# Fitting a minibinder to a flavin reductase-like domain

This site on a flavin reductase-like domain protein posed a problem of mixed chemistry. Aromatic and aliphatic side chains lay among arginines, lysines and polar loops, so a binder had to cover greasy surface while accommodating charges and hydrogen-bonding groups.

Target sequence: MKEHFDLTPQRLRHVLGHFVSGLTVITAATDNGPAGFTCQSFSSLSLDPALVTFSPARSSSTWPQLRNAGRFTVNILPAEHQHLAAQFARSGTDKFAGVDYSTSPLGNPVLDQALAWVDCELHKEYDGGDHTIVVGSVRALGAREGAEPLLFFKGNYFEGVESRANRLEKVA

Starting binder, 70 residues: SSEADRIVDMMKRAYGMSDEELLEAFKKGEVDEFLEVFGPTLLAVAPEYKDIKELKEALMEILRERRRNQ

A model of the two together, with the target as the first chain:
């Protein structure tokens, strides 16, 4: 009973950690070449107008570069590519080393391995405590059919999920 | 702890690194970004650590201990 009002970081992490997420890499072309970072907080926001959102930490050294560029692509990561998620979360290195990518309509890197990509102009950035809330206006997007997502849940990478309908059909 | 050992092994697999390479990446601050992104979720399953700083220190100590035992 008292635990419902316990808002310590420990309690918040415990309860909120029950929500599984996909993983993204957010990329842009900057004056110093391509830049990008791994982001777990991506979500759709609006269909009309077409908006997406994510929440970088205020401590991020990469997000200010993308903010300054004013355009970015959200690359949704597929199963089997946890190495790509780790690589784009490694500061002080060439994050694009050995990474195949093409160029989006807005000029942003699009990772060739991406399950889907969402090409955005920066719309707004709002206060979110120790993070900011970034809203992107969608200008172009694409997806690969049949690929499974990379998932992160309770400190582990997972590769897709089996639907209940598919499981029941396999047993039969 | 066994959970901190698992996290070390998960990071080694994700980065394709040996224990020594990962320890060096920790020392250079190169994986602080990884801990920023994934740390809240990792702390949810390793509640003995109060924050990312304690988690980082524990992971580095495991790597140092593994080096001493080689």
């Amino acid at each position: 009973m008292k635990e419902h009002f316990d808002l310590t970081p420990q309690r918040l992490r415990h309860v909120l950690g029950h929500f599984v997420s996909g993983l993204t890499v957010i990329t842009a072309a900057t004056d110093n070449g391509p830049a990008g970072f791994t982001c777990q907080s991506f979500s759709s926001l609006s269909l009309d107008p077409a908006l997406v959102t994510f929440s970088p930490a205020r401590s991020s050294s990469t997000w200010p570069q993308l903010r300054n560029a004013g355009r970015f692509t959200v690359n949704i990561l597929p199963a089997e590519h946890q190495h790509l998620a780790a690589q784009f979360a490694r500061s002080g290195t060439d994050k694009f080393a050995g990474v195949d990518y093409s160029t989006s309509p807005l000029g942003n890197p699009v990772l060739d391995q991406a399950l889907a990509w969402v090409d955005c102009e920066l719309h707004k950035e709002y206060d979110g405590g120790d993070h900011t809330i970034v809203v992107g206006s969608v200008r172009a997007l694409g997806a690969r059919e049949g690929a499974e997502p990379l998932l992160f849940f309770k400190g582990n990478y997972f590769e897709g999920v089996e639907s209940r309908a598919n499981r029941l059909e396999k047993v039969a | 702890s066994s959970e901190a050992d698992r996290i070390v092994d998960m990071m080694k697999r994700a980065y394709g690194m040996s224990d020594e390479e990962l320890l060096e990446a920790f020392k250079k601050g190169e994986v602080d970004e990884f801990l920023e992104v994934f740390g809240p979720t990792l702390l949810a399953v390793a509640p003995e650590y109060k924050d990312i700083k304690e988690l980082k220190e524990a992971l580095m100590e495991i790597l140092r201990e593994r080096r001493r035992n080689q």

However plausible they look, the structures and binding effects described here were computed, never measured. Each mutant was built on the best design so far and compared with it; swaps always refer to the binder.

## R13E and E36L

With R13E and E36L, the mutant ranked about the same and was not kept. Binder position 13, in helix 1, merely shifted from grazing the target's His83 to grazing Gln82. In helix 3, Leu36 still packed against target Ala57 but lacked glutamate's hydrogen bond to Ser59, suggesting that this bond was dispensable.

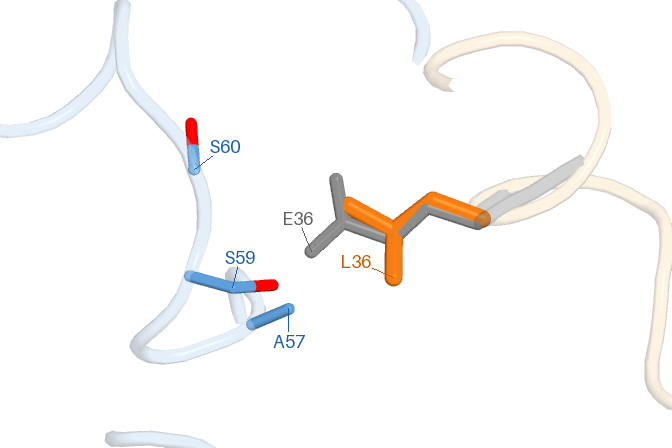
E36L beside target Ala57, Ser59 and Ser60, with the old side chain gray, the new one orange and target residues blue. Only one of the repeated predictions is pictured each time, with dashes for its possible hydrogen bonds; the discussion ignores those that don't recur across predictions.

## V37I and R67I

Predicted affinity was higher with V37I and R67I, and both were carried forward. In helix 3, Val37 had only brushed target Thr38 and Gln40, whereas the longer isoleucine packed against Thr38 and Ala89. Binder Phe34 lost target Ala86, and Phe38 lost Tyr157. Position 67, in helix 4, made no lasting contact either way, so better filling at 37 was the likelier, though unisolated, cause.

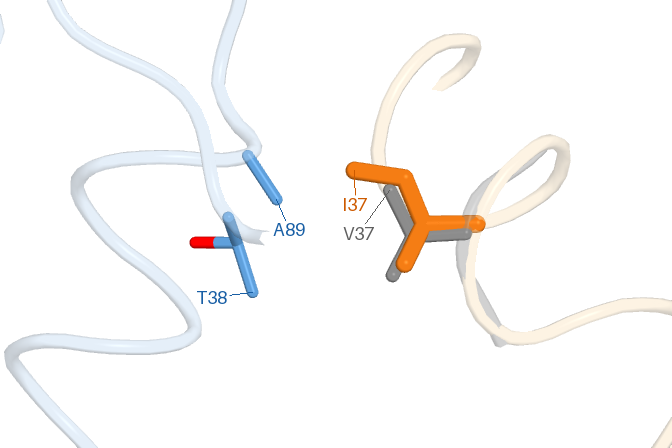
V37I with target Thr38 and Ala89.

## E36Y and L43T

E36Y with L43T gave a far poorer predicted binder. Tyr36 found no stable partner, and the smaller Thr43 only skimmed target Arg13, against which leucine had packed. Binder Ala44 also moved from that arginine to His14. Since losing the Ser59 bond had been tolerated earlier, tyrosine's bulk or the thinner cover on Arg13 seemed more likely explanations.

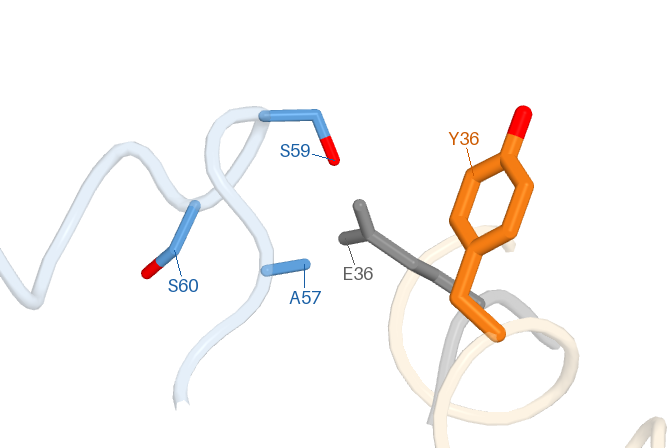
E36Y near target Ala57, Ser59 and Ser60.

## A14V and L42A

The mutant carrying A14V and L42A ranked far lower. In helix 1, Val14 added packing on target Gln82 and Ala86 to alanine's contact with Tyr157, while in helix 3 Ala42 nearly lost leucine's contact with Gly155. Binder Tyr15 and Ile37 let go of target Ala89, and Glu33 lost its bond to the Ser91 backbone. Adding bulk in one place and removing it in another may have unseated the helices.

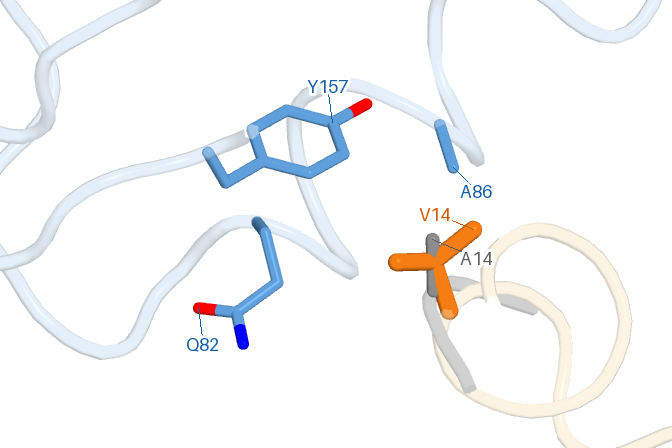
A14V among target Gln82, Ala86 and Tyr157.

## R6L and K50D

R6L and K50D made predicted binding weaker. Arg6, in helix 1, had hydrogen-bonded to the backbone of target Gly155, which a leucine side chain cannot do. The binder's loop residue 50 kept its backbone bond to target Arg13, making position 6 the more visible suspect.

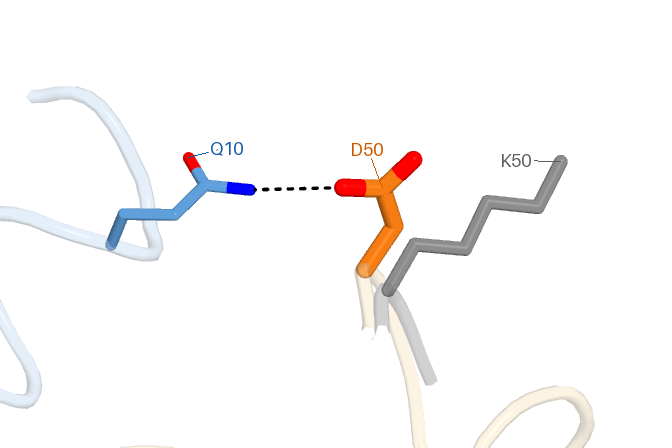
K50D near target Gln10.

## P40F and Y49A

Combining P40F and Y49A ranked far worse. Phe40, in helix 3, retained proline's packing on target Arg13 and also reached Leu16, while loop position 49 only grazed Arg13 before and after. Binder Glu36 lost its bond to target Ser59. These contacts hardly explained the drop; either swap might have disturbed the binder's own shape.

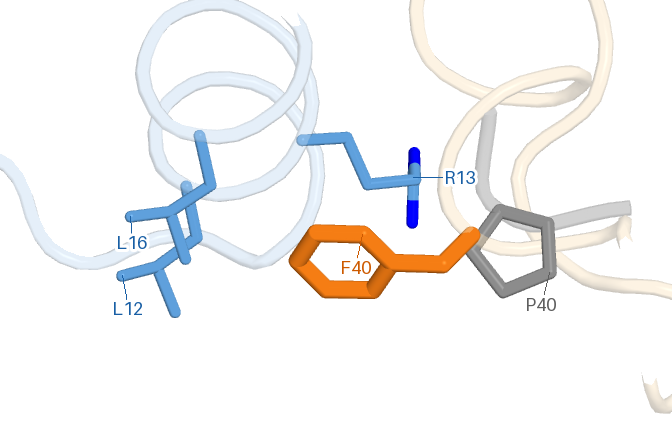
P40F beside target Leu12, Arg13 and Leu16.

## E33I and L43E

After E33I and L43E, predicted affinity was far lower, and the binder could not be placed reliably. Glu33, in helix 3, had packed on target Ala89, hydrogen-bonded to Ser91 and formed a salt bridge with Lys95. Isoleucine offered none of that polar chemistry. Leu43's greasy contact with target Arg13 was replaced too, so either swap could have been responsible.

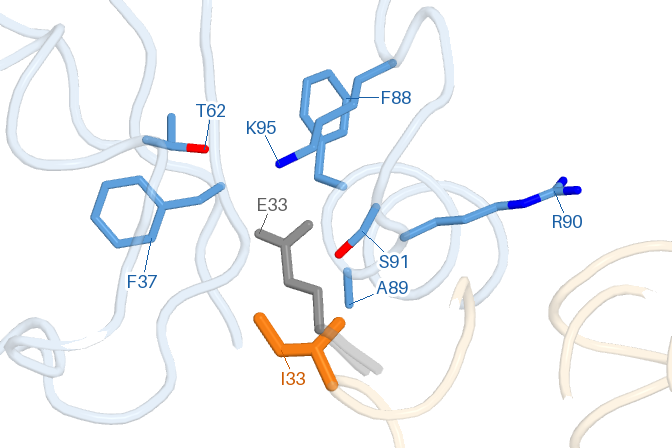
E33I with target Phe37, Thr62, Phe88, Ala89, Arg90, Ser91 and Lys95.

## R13E and Y49R

Paired with Y49R, R13E ranked far lower. Binder Glu13 just reached target Gln82, and Arg49 made a backbone hydrogen bond to Gln10. Elsewhere, binder Ala14, Glu36 and Ala44 lost target Tyr157, Ser59 and Arg13, respectively. R13E had appeared in an unchanged ranking before, so suspicion fell on removing Tyr49, whose ring may have supported the binder's loop.

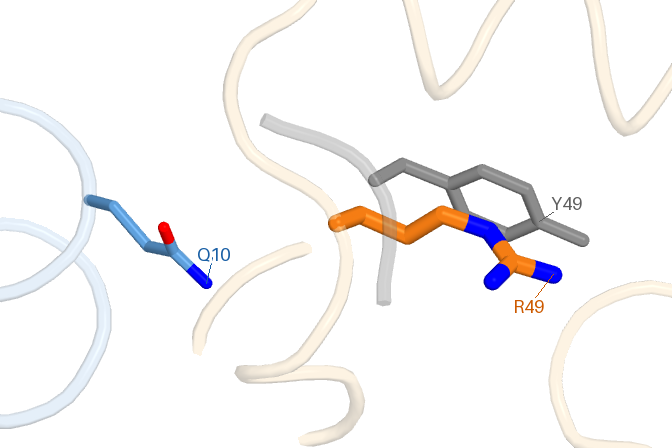
Y49R beside target Gln10.

## R6S and F34M

Predicted binding was much weaker with R6S and F34M. Serine, like leucine, lost the hydrogen bond to target Gly155, probably because it was too short. Met34, in helix 3, preserved phenylalanine's packing and backbone bond with target Ala89, so any cost there was not evident from its contacts.

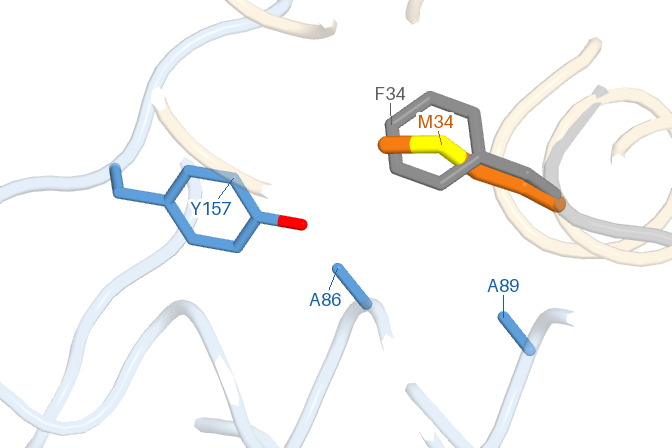
F34M with target Ala86, Ala89 and Tyr157.

## M10I and F38S

The M10I and F38S mutant ranked far worse, with no dependable bound arrangement. Met10, in helix 1, had rested on target Tyr157, and Phe38, in helix 3, against Leu23, Thr38 and Phe152. A small, polar serine would probably leave that largely hydrophobic patch unfilled, although the branched Ile10 may also have contributed.

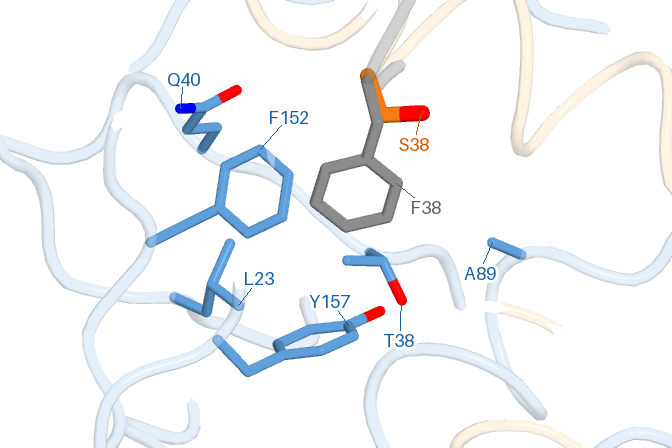
F38S laid onto the earlier design's pose, with target Leu23, Thr38, Gln40, Ala89, Phe152 and Tyr157.

## R13Q and F34M

R13Q with F34M produced a much poorer predicted binder. Binder position 13 stayed clear of the target, and Met34 again held target Ala89, but Tyr15 and Glu33 lost their bonds to the backbone of Ala89 and Ser91, respectively. With F34M common to both this drop and an earlier one, the rigid ring appeared to provide support that flexible methionine could not.

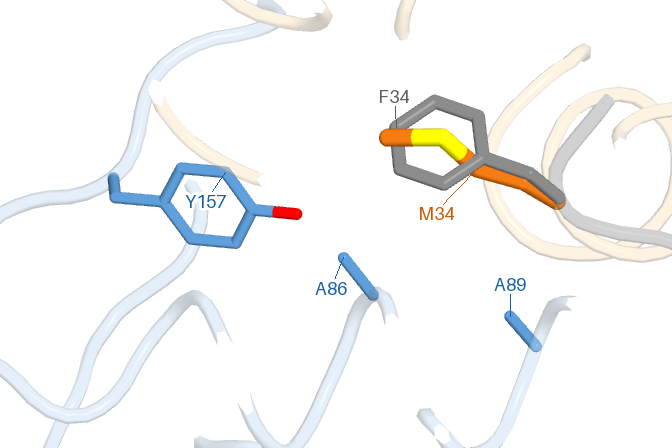
F34M, in the mutant with R13Q, near target Ala86, Ala89 and Tyr157.

## V31L and T41D

The mutant with V31L and T41D ranked higher and became the best design so far. Position 31, in helix 3, only traded a glancing contact with target Ala89 for one with Arg90. Further along, Asp41 kept threonine's packing on target Phe152, gave up that on Lys154 and gained a hydrogen bond to Gln40. A carboxylate suits glutamine's amide, which plausibly explained the gain, though neither swap was tested alone.

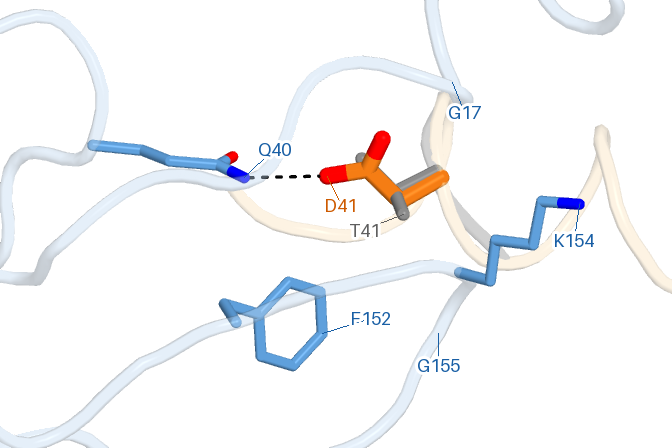
T41D among target Gly17, Gln40, Phe152, Lys154 and Gly155.

## E33L and F38W

E33L and F38W left predicted affinity far lower and the binding geometry uncertain. Leucine could not reproduce Glu33's links to target Ser91 and Lys95. Tryptophan remained aromatic but may have been too large for Phe38's place against target Leu23, Thr38 and Phe152.

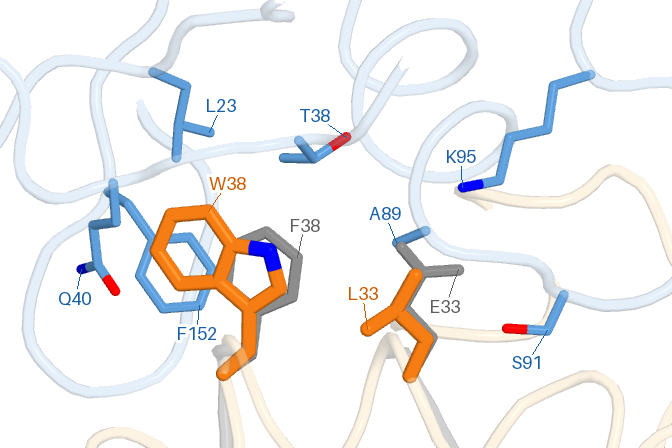
F38W and E33L laid onto the earlier design's pose, with target Leu23, Thr38, Gln40, Ala89, Ser91, Lys95 and Phe152.

## E30Y and D41H

With E30Y and D41H, the design ranked far worse. Tyr30, in helix 3, kept the backbone bond to target Ser91 and packed on Ser91 and Gly92, but lost glutamate's Arg90 salt bridge and its packing on Arg90 and Thr93. His41 still engaged target Gln40 and Phe152, while binder Tyr15 lost its bond to Ala89. Removing both negative charges near target arginine and lysine residues probably hurt.

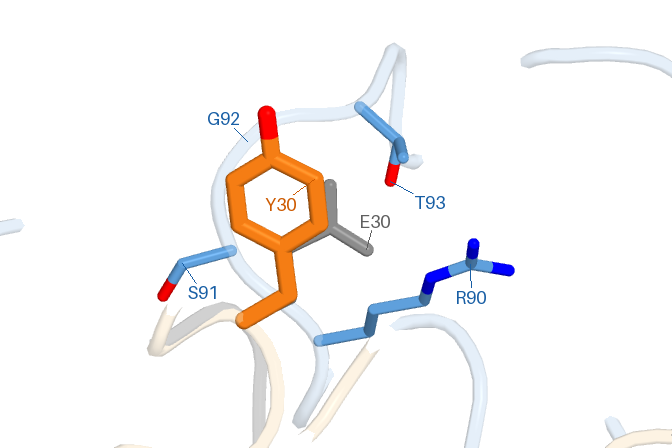
E30Y beside target Arg90, Ser91, Gly92 and Thr93.

## E33I and F34D

Predicted binding was far weaker for E33I with F34D, and no convincing complex emerged. Glu33's polar links to target Ser91 and Lys95 were again removed, while a charge replaced the ring that had packed on Ala89. Both swaps plausibly mismatched their surroundings.

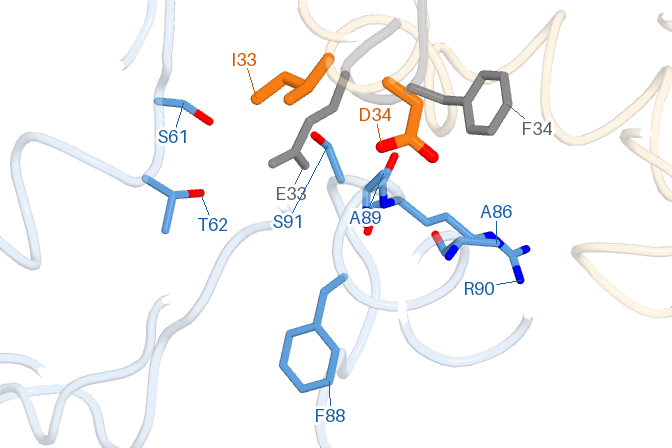
E33I and F34D laid onto the earlier design's pose, with target Ser61, Thr62, Ala86, Phe88, Ala89, Arg90 and Ser91.

## What the target wanted

The best design overall carried V31L, V37I, T41D and R67I. It ranked far better than the start, with a confidently predicted interface.

Final binder: SSEADRIVDMMKRAYGMSDEELLEAFKKGELDEFLEIFGPDLLAVAPEYKDIKELKEALMEILRERIRNQ

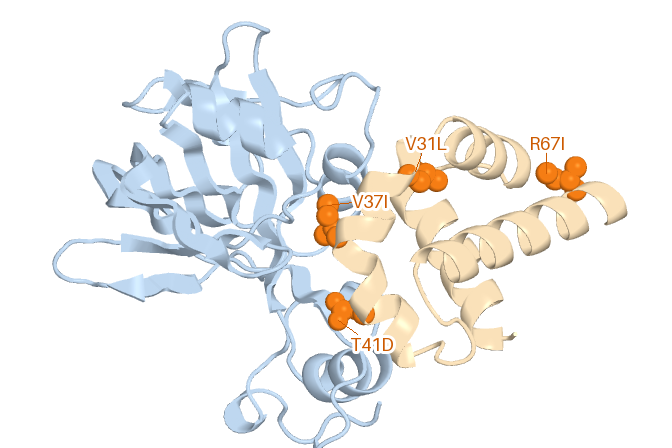
The final complex, with the target pale blue, the binder pale orange and side chains that differ from the start as orange spheres.

The predictions favored a helix 3 that combined fitted hydrophobic groups with well-placed acids, though paired swaps left each position's share uncertain. Binder Phe34 and Ile37 covered target Ala89, Phe38 met Leu23, Thr38 and Phe152, and Leu42 and Leu43 lay on Gly155 and Arg13. Binder Glu30 and Glu33 paired with target Arg90 and Lys95, and Asp41 bonded to Gln40. From helix 1, Arg6 reached the target's Gly155 backbone, Met10 and Ala14 touched Tyr157, and Tyr15 bonded to the backbone of Ala86 and Ala89.

The predictions argued against hydrophobic replacements for Glu30 or Glu33, exchanging either phenylalanine, shrinking Leu42 or Leu43, and removing Arg6, Pro40 or Tyr49. Extra bulk at 14 or 40 also appeared only in lower-ranked mutants, despite reaching more of the target. Added contact was favored where it left the existing anchors in place.